# An antibody interface on a halobacterial luciferase domain-containing protein

The target was a luciferase domain-containing protein from Halobacteria, and the sequence used may represent only one domain of it. The binding site was mostly helical, with flanking loops, and mixed hydrophobic side chains with acidic and basic ones.

Target sequence: MVTTNSTSATDRGWIVETVSEWPGVETGPHRFGATEFTIDGREIGHIHGGRTLDINFPKQMKERLIADERTGEHRFAGGGWTTYRIESLEDVDHALRLCRLSYLYALLTRRRRPTGSTILAELDLDAELDRLDLDPDLRAMFERMRR

The binder was an antibody Fv with a heavy chain (HC) and a light chain (LC).

Starting sequences: VH: QVQLVQSGAEVKKPGSSVKVSCKASGGFSRSYALGWVRQAPGQGLEWVGSVVPFFDATNYARKFQGRVTITADKSSNIAYMELTSLRFEDTAVYYCARAREFFGVPFKRKDRDDDYVWGQGTTVTVSS VL: QSALTQPPSASGSPGQSVTISCTGTYNNIGGNGLVSWYQQHAGKVPKLMIFENRYRPSGVPDRFSGSKSGNTASLTVSGLQAEDEADYYCSSQVNILNPWVFGGGTKLTVL

In silico complex, binder last:
């Protein structure tokens, strides 16, 4: 079985165009020419030149993701920031999974605000979390927030 | 509700080509993909290839690489599968189906199962 | 030669339960693979019974259930009825850019 990937797509527009369509997401400029993604005042992350994705997670979630080698340390920022390099079409899929994870967390932090409550009422959160194939510890973090 | 409507049955000679169309009544979204699956008489389901219309990204099964071309016209919401150098064993029903979407808008509860819609099938018969 | 392995046949009497297995690898089931199950009666288009491992589309009876554990997905049909006699196919796709793989099919006979 042979797959054909578009290797010309470090996908300079796919991540920005895709994430910007997610309910409640706003895009804007970020320093150093990057594009920033926010939802209701919370930054999900930002992307430099379509190749370097900086993604914000809660610190405990960041630590588990890095330990599982799903993302990397941010060279300069502390806190919950991670960095993921995008060089192939397969990396685009993984980058979008990381963005979706940060987005779902951000939505849950906004669950009692009008934006968050409206979006979460229509979203199939269980299906979204199942698609991300989270380890039990990461899944438990989300379940604690739902309560 | 999305429907996938395919072109009609075709009878073709060995060595010729066939181009099957698939129209998506709800249109293409940014991250929706169409997969092509065939079933020869008495056989199981076999993936031929897929296309992501918005990004013109294609993925073909190795068995068909070099003989298949899958395209999509976003303005008409029609996808096409062209299979060349037809052989007798290419006789099958060819289905288009909406493939699993990951890149797109998060699933809404009311729309969850719409991502797995199949066309009615197009019978392609290769005979001399 | 199918990427996913199913038993070629299964059977049960009316009212019984039958489980059909679908075994793959980490790369197509055990990791991020999303499993679907299709029912196909002779001469008909495959009908989606289970998607994303365990969810039922509207109109599919709750006696059809799906699960995934490790590299194996399972379809369980409880309370077997005569109309359940059909071919059943599993499929899996990790994402849109990965191969969409199918099992060889299982012929379910209701005795």
């Amino acid at each position: 079985m042979v797959t054909t990937n578009s290797t010309s797509a470090t996908d300079r527009g796919w991540i920005v165009e895709t994430v910007s369509e997610w309910p409640g997401v706003e895009t804007g400029p970020h320093r150093f020419g990057a594009t920033e993604f926010t939802i209701d005042g919370r930054e999900i992350g930002h992307i430099h030149g379509g190749r370097t994705l900086d993604i914000n997670f809660p610190k405990q979630m960041k630590e588990r993701l890095i330990a599982d080698e799903r993302t990397g340390e941010h060279r300069f920022a502390g806190g919950g920031w991670t960095t993921y390099r995008i060089e192939s079409l397969e990396d685009v899929d993984h980058a979008l999974r990381l963005c979706r994870l940060s987005y779902l967390y951000a939505l849950l932090t906004r669950r009692r605000r009008p934006t968050g409550s409206t979006i979460l009422a229509e979203l199939d959160l269980d299906a979204e979390l199942d698609r991300l194939d989270l380890d039990p510890d990461l899944r438990a973090m989300f379940e604690r927030m739902r309560r | 509700q999305v429907q996938l409507v395919q072109s009609g049955a075709e009878v073709k000679k060995p060595g010729s080509s066939v181009k099957v169309s698939c129209k998506a009544s709800g249109g293409f979204s940014r991250s929706y993909a169409l997969g092509w699956v065939r079933q020869a008489p008495g056989q199981g389901l076999e993936w031929v290839g897929s296309v992501v219309p918005f990004f013109d990204a294609t993925n073909y099964a190795r068995k068909f690489q070099g003989r298949v071309t899958i395209t999509a016209d976003k303005s008409s919401n029609i996808a096409y599968m062209e299979l060349t150098s037809l052989r007798f064993e290419d006789t099958a029903v060819y289905y288009c189906a909406r493939a699993r979407e990951f890149f797109g808008v998060p699933f809404k509860r009311k729309d969850r199962d719409d991502d797995y819609v199949w066309g009615q099938g197009t019978t392609v018969t290769v005979s001399s | 030669q199918s990427a996913l392995t199913q038993p070629p046949s299964a059977s049960g009497s009316p009212g019984q339960s039958v489980t059909i297995s679908c075994t793959g690898t980490y790369n197509n089931i055990g990791g991020n693979g999303l499993v679907s199950w299709y029912q196909q009666h002779a001469g008909k288009v495959p009908k989606l019974m289970i998607f994303e491992n365990r969810y039922r589309p509207s109109g599919v009876p709750d006696r059809f259930s799906g699960s995934k554990s490790g590299n194996t997905a399972s379809l369980t049909v409880s309370g077997l009825q005569a109309e359940d006699e059909a071919d059943y196919y599993c499929s899996s796709q990790v994402n849109i850019l990965n191969p969409w793989v199918f099992g060889g099919g299982t012929k379910l006979t209701v005795l």

Numbering runs sequentially along each chain and follows no antibody scheme. Binder residues carry HC or LC, and all others belong to the target. Every structure and binding outcome here was computed, not measured. In each round, a script made a few swaps in the parent sequence, the best design up to that point.

## CDR-H3 and the surrounding loops

Round 1 paired HC F55M with LC R54F, and predicted affinity fell steeply. HC F55 had rested against W14, and LC R54 had formed a salt bridge with D130. The variant could not be placed reliably on the target, so its contacts were unknown. Losing the aromatic ring, the charge pair or both may have been responsible.

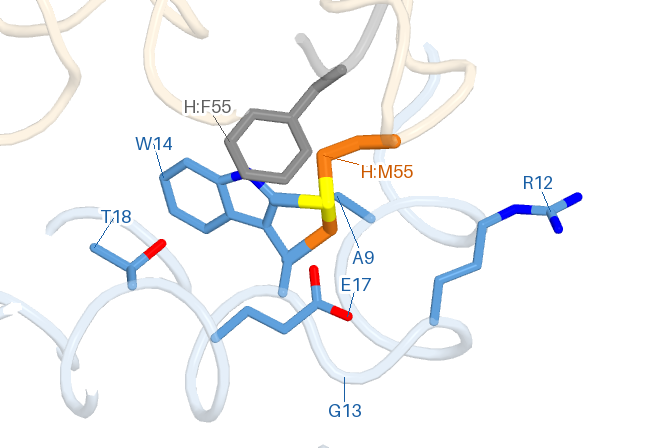
HC F55M is shown near W14 and E17, with the old side chain gray, the new one orange and target residues blue. Throughout, dashed lines are the polar contacts of just the one model drawn; the discussion ignores those that don't recur across predictions.

With HC F102T and HC R109G, round 2 was predicted to bind worse. HC F102 had lain against L96, while HC R109 had only grazed D124. Threonine offers less hydrophobic surface and glycine loosens a backbone, but without a dependable model of the complex, neither could be singled out.

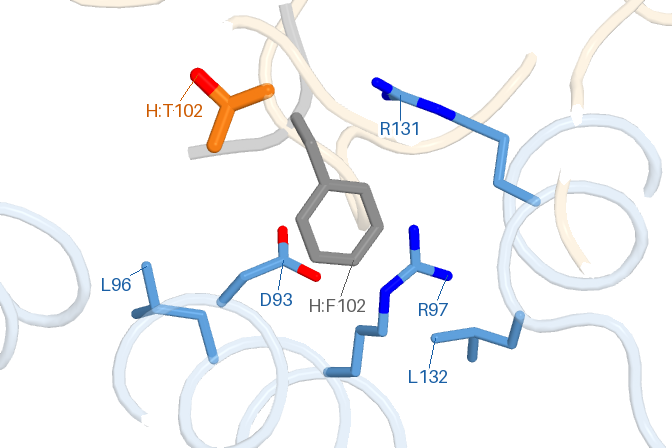
HC F102T is shown near L96 and R97, with the variant laid onto the earlier design's pose.

Round 3 introduced LC G31D and LC V94E, and predicted affinity fell. LC G31 had sat at the edge of D133, and the backbone of LC V94 had hydrogen-bonded to R97. The new binding position was uncertain. Added acids might have been repelled by this part of the target, since D133 is itself negative.

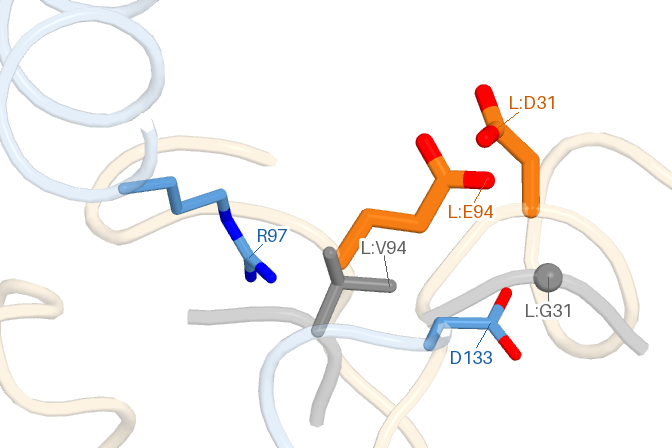
LC V94E and LC G31D are shown with R97 and D133.

In round 4, HC R30S and HC R109S lowered predicted affinity. HC R30 had made salt bridges with E17 and E21, which serine cannot form, and HC R109 had brushed D124. No convincing complex emerged to show which swap mattered.

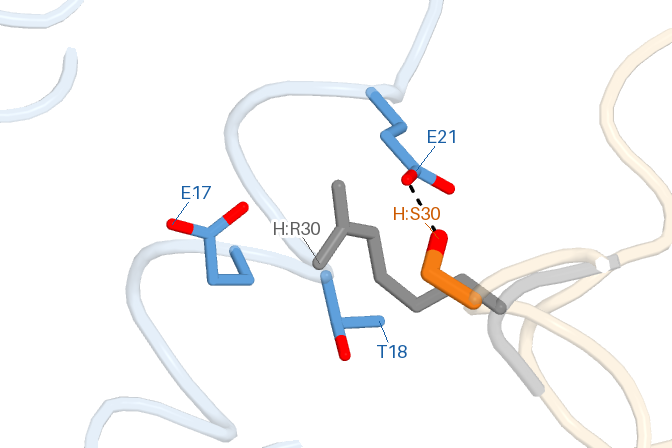
HC R30S is shown beside E17, T18 and E21.

HC G104H joined HC R109S in round 5, giving a variant predicted to bind worse. The backbone of HC G104 had hydrogen-bonded to W22 and R100, a close approach that may leave little room for histidine. This model was also unreliable. Every variant lacking HC R109 had lost ground, though each carried a second swap.

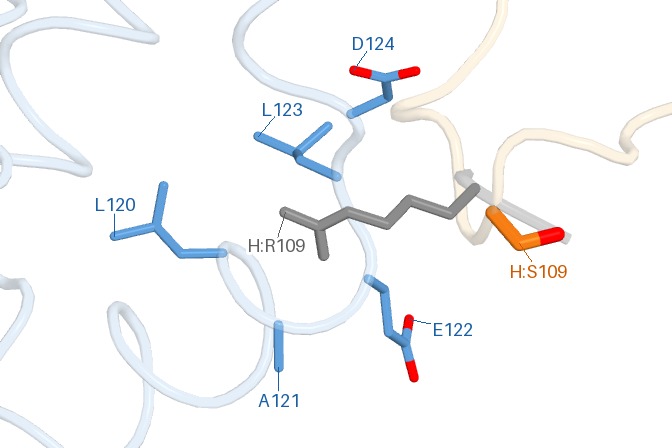
HC R109S is shown near the target stretch from L120 to D124.

Round 6 combined HC R30S, HC F102Q and HC P106A, and predicted affinity dropped. The swaps removed the charge facing E17 and E21, the ring against L96, and a proline nestled among W22, P23 and L123. Alanine would fill less of that space and stiffen the loop less, although no trustworthy pose was available to confirm this.

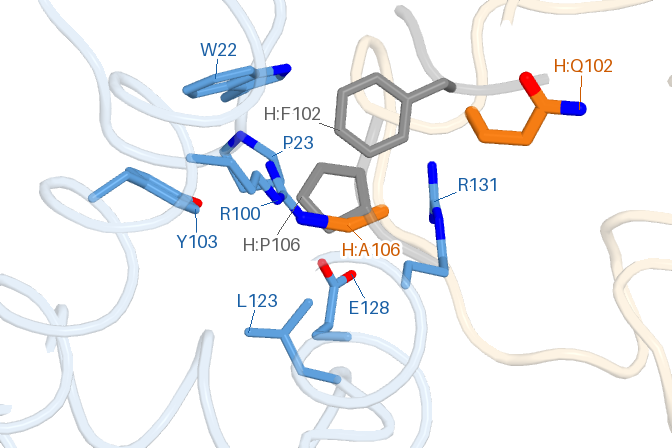
HC P106A and HC F102Q are shown with target residues including W22, P23, R100 and L123.

## CDR-L1 and the middle of CDR-H3

Round 7 brought together HC R30S, HC F107R and LC N32Y, and predicted affinity rose. LC N32 had contacted R97, whereas tyrosine reached L132 and D133 as well. A broad ring with a polar tip plausibly suited that mixed surface. HC S30 gave up the salt bridges, and HC R107 only skimmed E122 to D124, without the earlier backbone hydrogen bond. Elsewhere, HC R100 was no longer close to the like-charged R97.

The tyrosine was an appealing explanation, but it was not tested alone. The salt bridges of HC R30 were evidently dispensable in this combination. This variant became the parent sequence, and later comparisons started from its remodelled contacts.

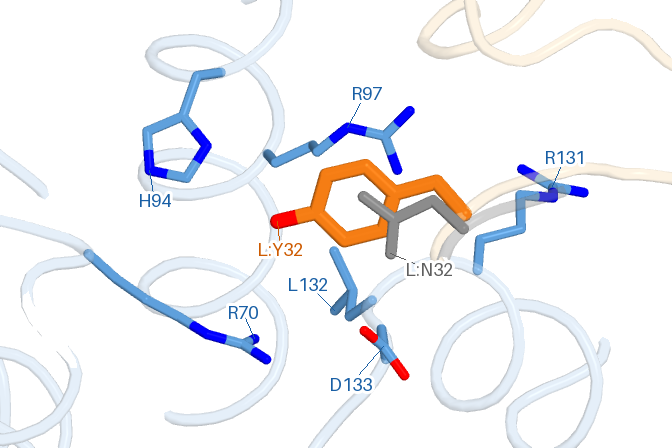
LC N32Y is shown with target residues including R97, L132 and D133.

The round 8 variant, carrying HC D56G, HC P106F and LC L34V, was predicted to bind much worse. HC G56 lost the contact and backbone hydrogen bond with N5, and the shorter LC V34 hardly reached R131. HC F106 kept P23 and L123 but traded R100 for I119 and E122. Nearby, HC F103 left L96 and HC G104 lost its bond to R100. Together with round 6, this suggested that proline's shape helped seat the loop.

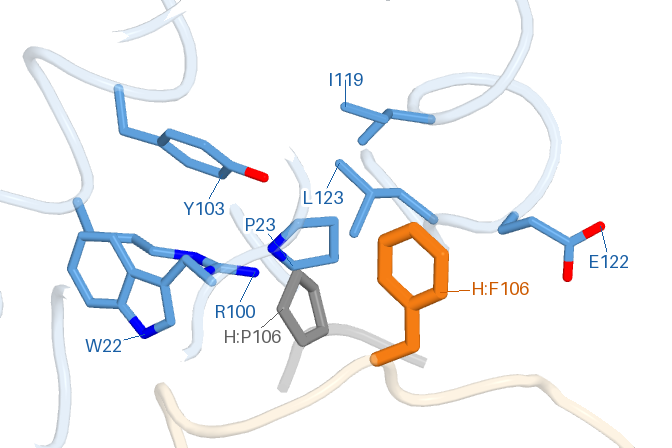
HC P106F is shown among target residues including P23, I119, E122 and L123.

Predicted affinity fell sharply in round 9, which made HC F103V and LC Y32R. HC F103 had packed against D93, L96 and R97 and hydrogen-bonded to W22 through its backbone. Valine retained only R97. LC R32 gained a salt bridge with D93, but lost L132 and put a positive charge beside R97. The new ion pair apparently could not offset the lost packing and added repulsion.

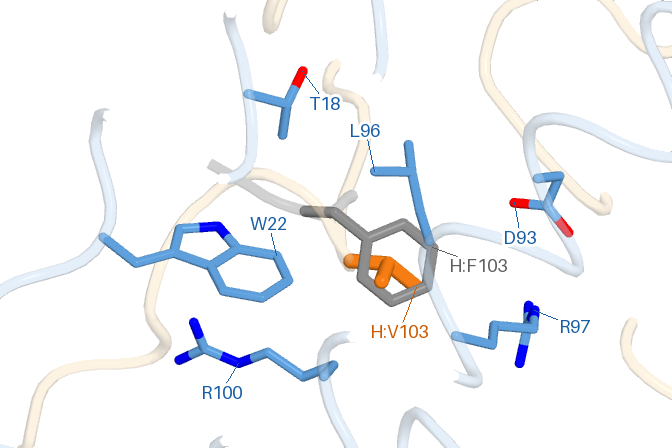
HC F103V is shown with target residues including W22, D93, L96 and R97.

Round 10 tried HC F54L, HC F102Y and LC N95L, leaving predicted affinity essentially unchanged. HC L54 lost contact with E17, while HC Y102 settled against R97 and R131, which phenylalanine had only grazed. LC L95 lay against D93 as asparagine had. Backbone bonds to W22 and D124 appeared, while one to A121 disappeared. Gains and losses may have cancelled, and the parent sequence was kept.

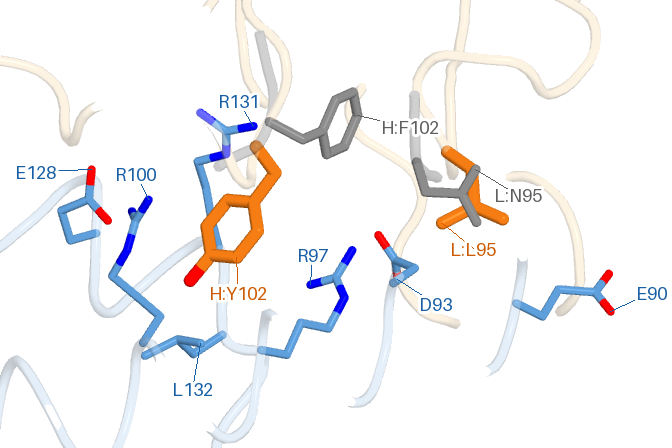
HC F102Y and LC N95L are shown with target residues including D93, R97 and R131.

After HC F103P and LC Y55F in round 11, the design was predicted to bind far worse. LC Y55 had touched A127, and its swap removed just a hydroxyl. Proline at HC 103 removed both the ring lying on L96 and R97 and the backbone NH available for hydrogen bonding. The complex was too uncertain to inspect, but this result and round 9 both pointed toward a need for the large ring.

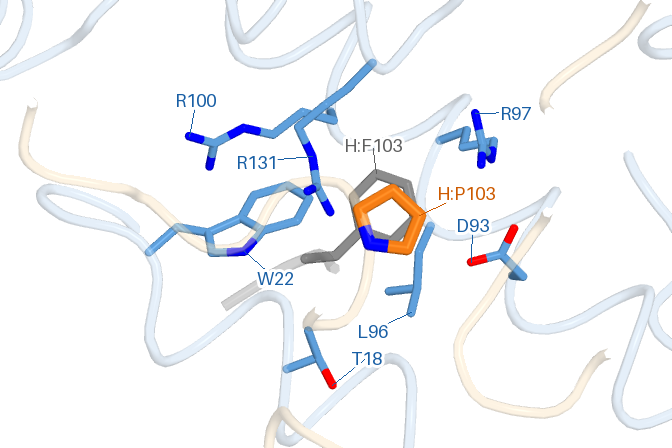
HC F103P is shown with target residues including W22, L96, R97 and R100.

## The CDR-H3 backbone and neighbouring loops

Round 12 made HC V105P and LC I96N, and predicted affinity rose. HC P105 contacted E21 and P23 just as valine had, while LC N96 lost isoleucine's faint contacts with W14 and D93. HC P106 gained E128, and HC K108 lost its bond to the A121 backbone. These shifts explained little, though consecutive prolines may have held the loop in a favorable shape. Both swaps were carried forward.

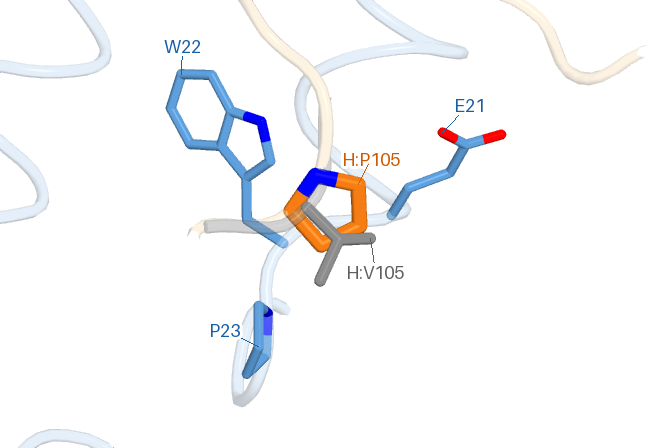
HC V105P is shown beside E21, W22 and P23.

HC A57V, HC F102P and HC D111S made up round 13, which was predicted to bind better. HC V57 kept W14 and reached L89, a natural partner for a larger hydrophobic group. HC P102 made a backbone hydrogen bond to R131, and HC 111 had no stable contact before or after. HC S31 gained a hydrogen bond to E21 and HC F103 gained R100, although HC E101 neared the like-charged D93 and some contacts with P23, E122 and D124 were lost.

All three swaps entered the parent sequence. HC 102 thus did not require a ring of the aromatic kind. Proline's rigidity may have supplied something threonine and glutamine could not, though every comparison included other swaps.

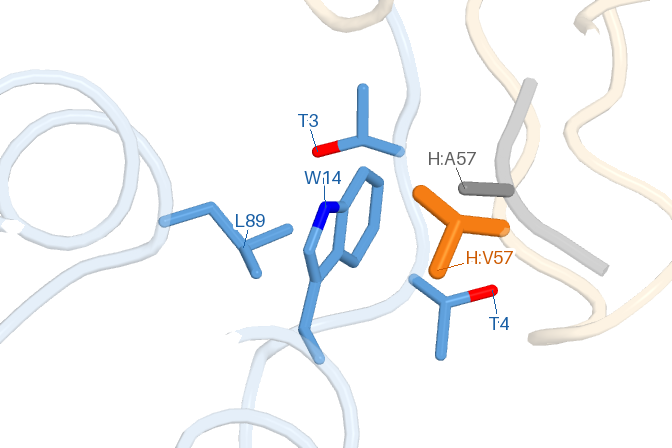
HC A57V is shown with T3, T4, W14 and L89.

In round 14, LC G33A and LC N98G raised predicted affinity and were retained. Neither position touched the target consistently before or after. HC S30 came to rest on E17, while LC L97 left L89. The contacts did not account for the gain, which may have come indirectly from loop shape.

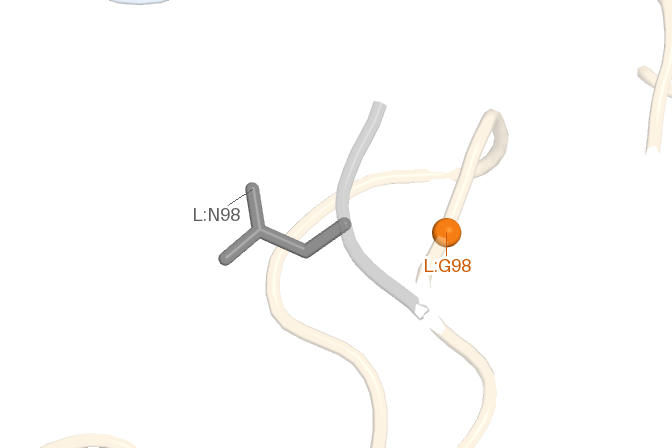
LC N98G is shown with no target residue close enough to be drawn.

## The interface as a whole

The round 14 design was the best overall, with a confidently modelled interface and a predicted affinity far above that of the start. It carried HC R30S, A57V, F102P, V105P, F107R and D111S, along with LC N32Y, G33A, I96N and N98G.

Final sequences: VH: QVQLVQSGAEVKKPGSSVKVSCKASGGFSSSYALGWVRQAPGQGLEWVGSVVPFFDVTNYARKFQGRVTITADKSSNIAYMELTSLRFEDTAVYYCARAREPFGPPRKRKSRDDDYVWGQGTTVTVSS VL: QSALTQPPSASGSPGQSVTISCTGTYNNIGGYALVSWYQQHAGKVPKLMIFENRYRPSGVPDRFSGSKSGNTASLTVSGLQAEDEADYYCSSQVNNLGPWVFGGGTKLTVL

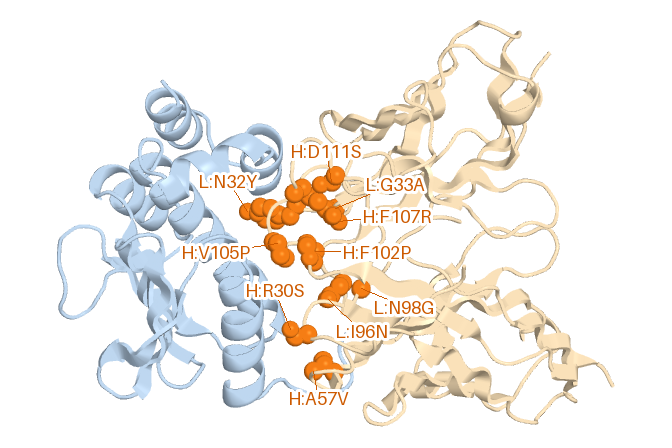
The whole final complex is shown with the target pale blue, the binder pale orange and side chains that differ from the start as orange spheres.

Because swaps were always grouped, preferences at single positions remained inferences. The predictions favored an interface centred on CDR-H3: a large aromatic at HC 103 against L96, R97 and R100, glycine at HC 104 bringing its backbone to W22 and R100, and prolines at HC 102, 105 and 106. They also favored keeping arginine at HC 109, which finally hydrogen-bonded to the backbone from A121 to L123.

Around that centre, the models favored an aromatic at HC 55 against W14, tyrosine at LC 32 across R97, L132 and D133, and arginine at LC 54, finally paired with D124. A small polar residue was acceptable at HC 30. The changes to avoid, by these predictions, were shrinking HC 103, enlarging HC 104, replacing HC P106, adding acids at LC 31 and 94 together, and placing a positive charge at LC 32 beside R97.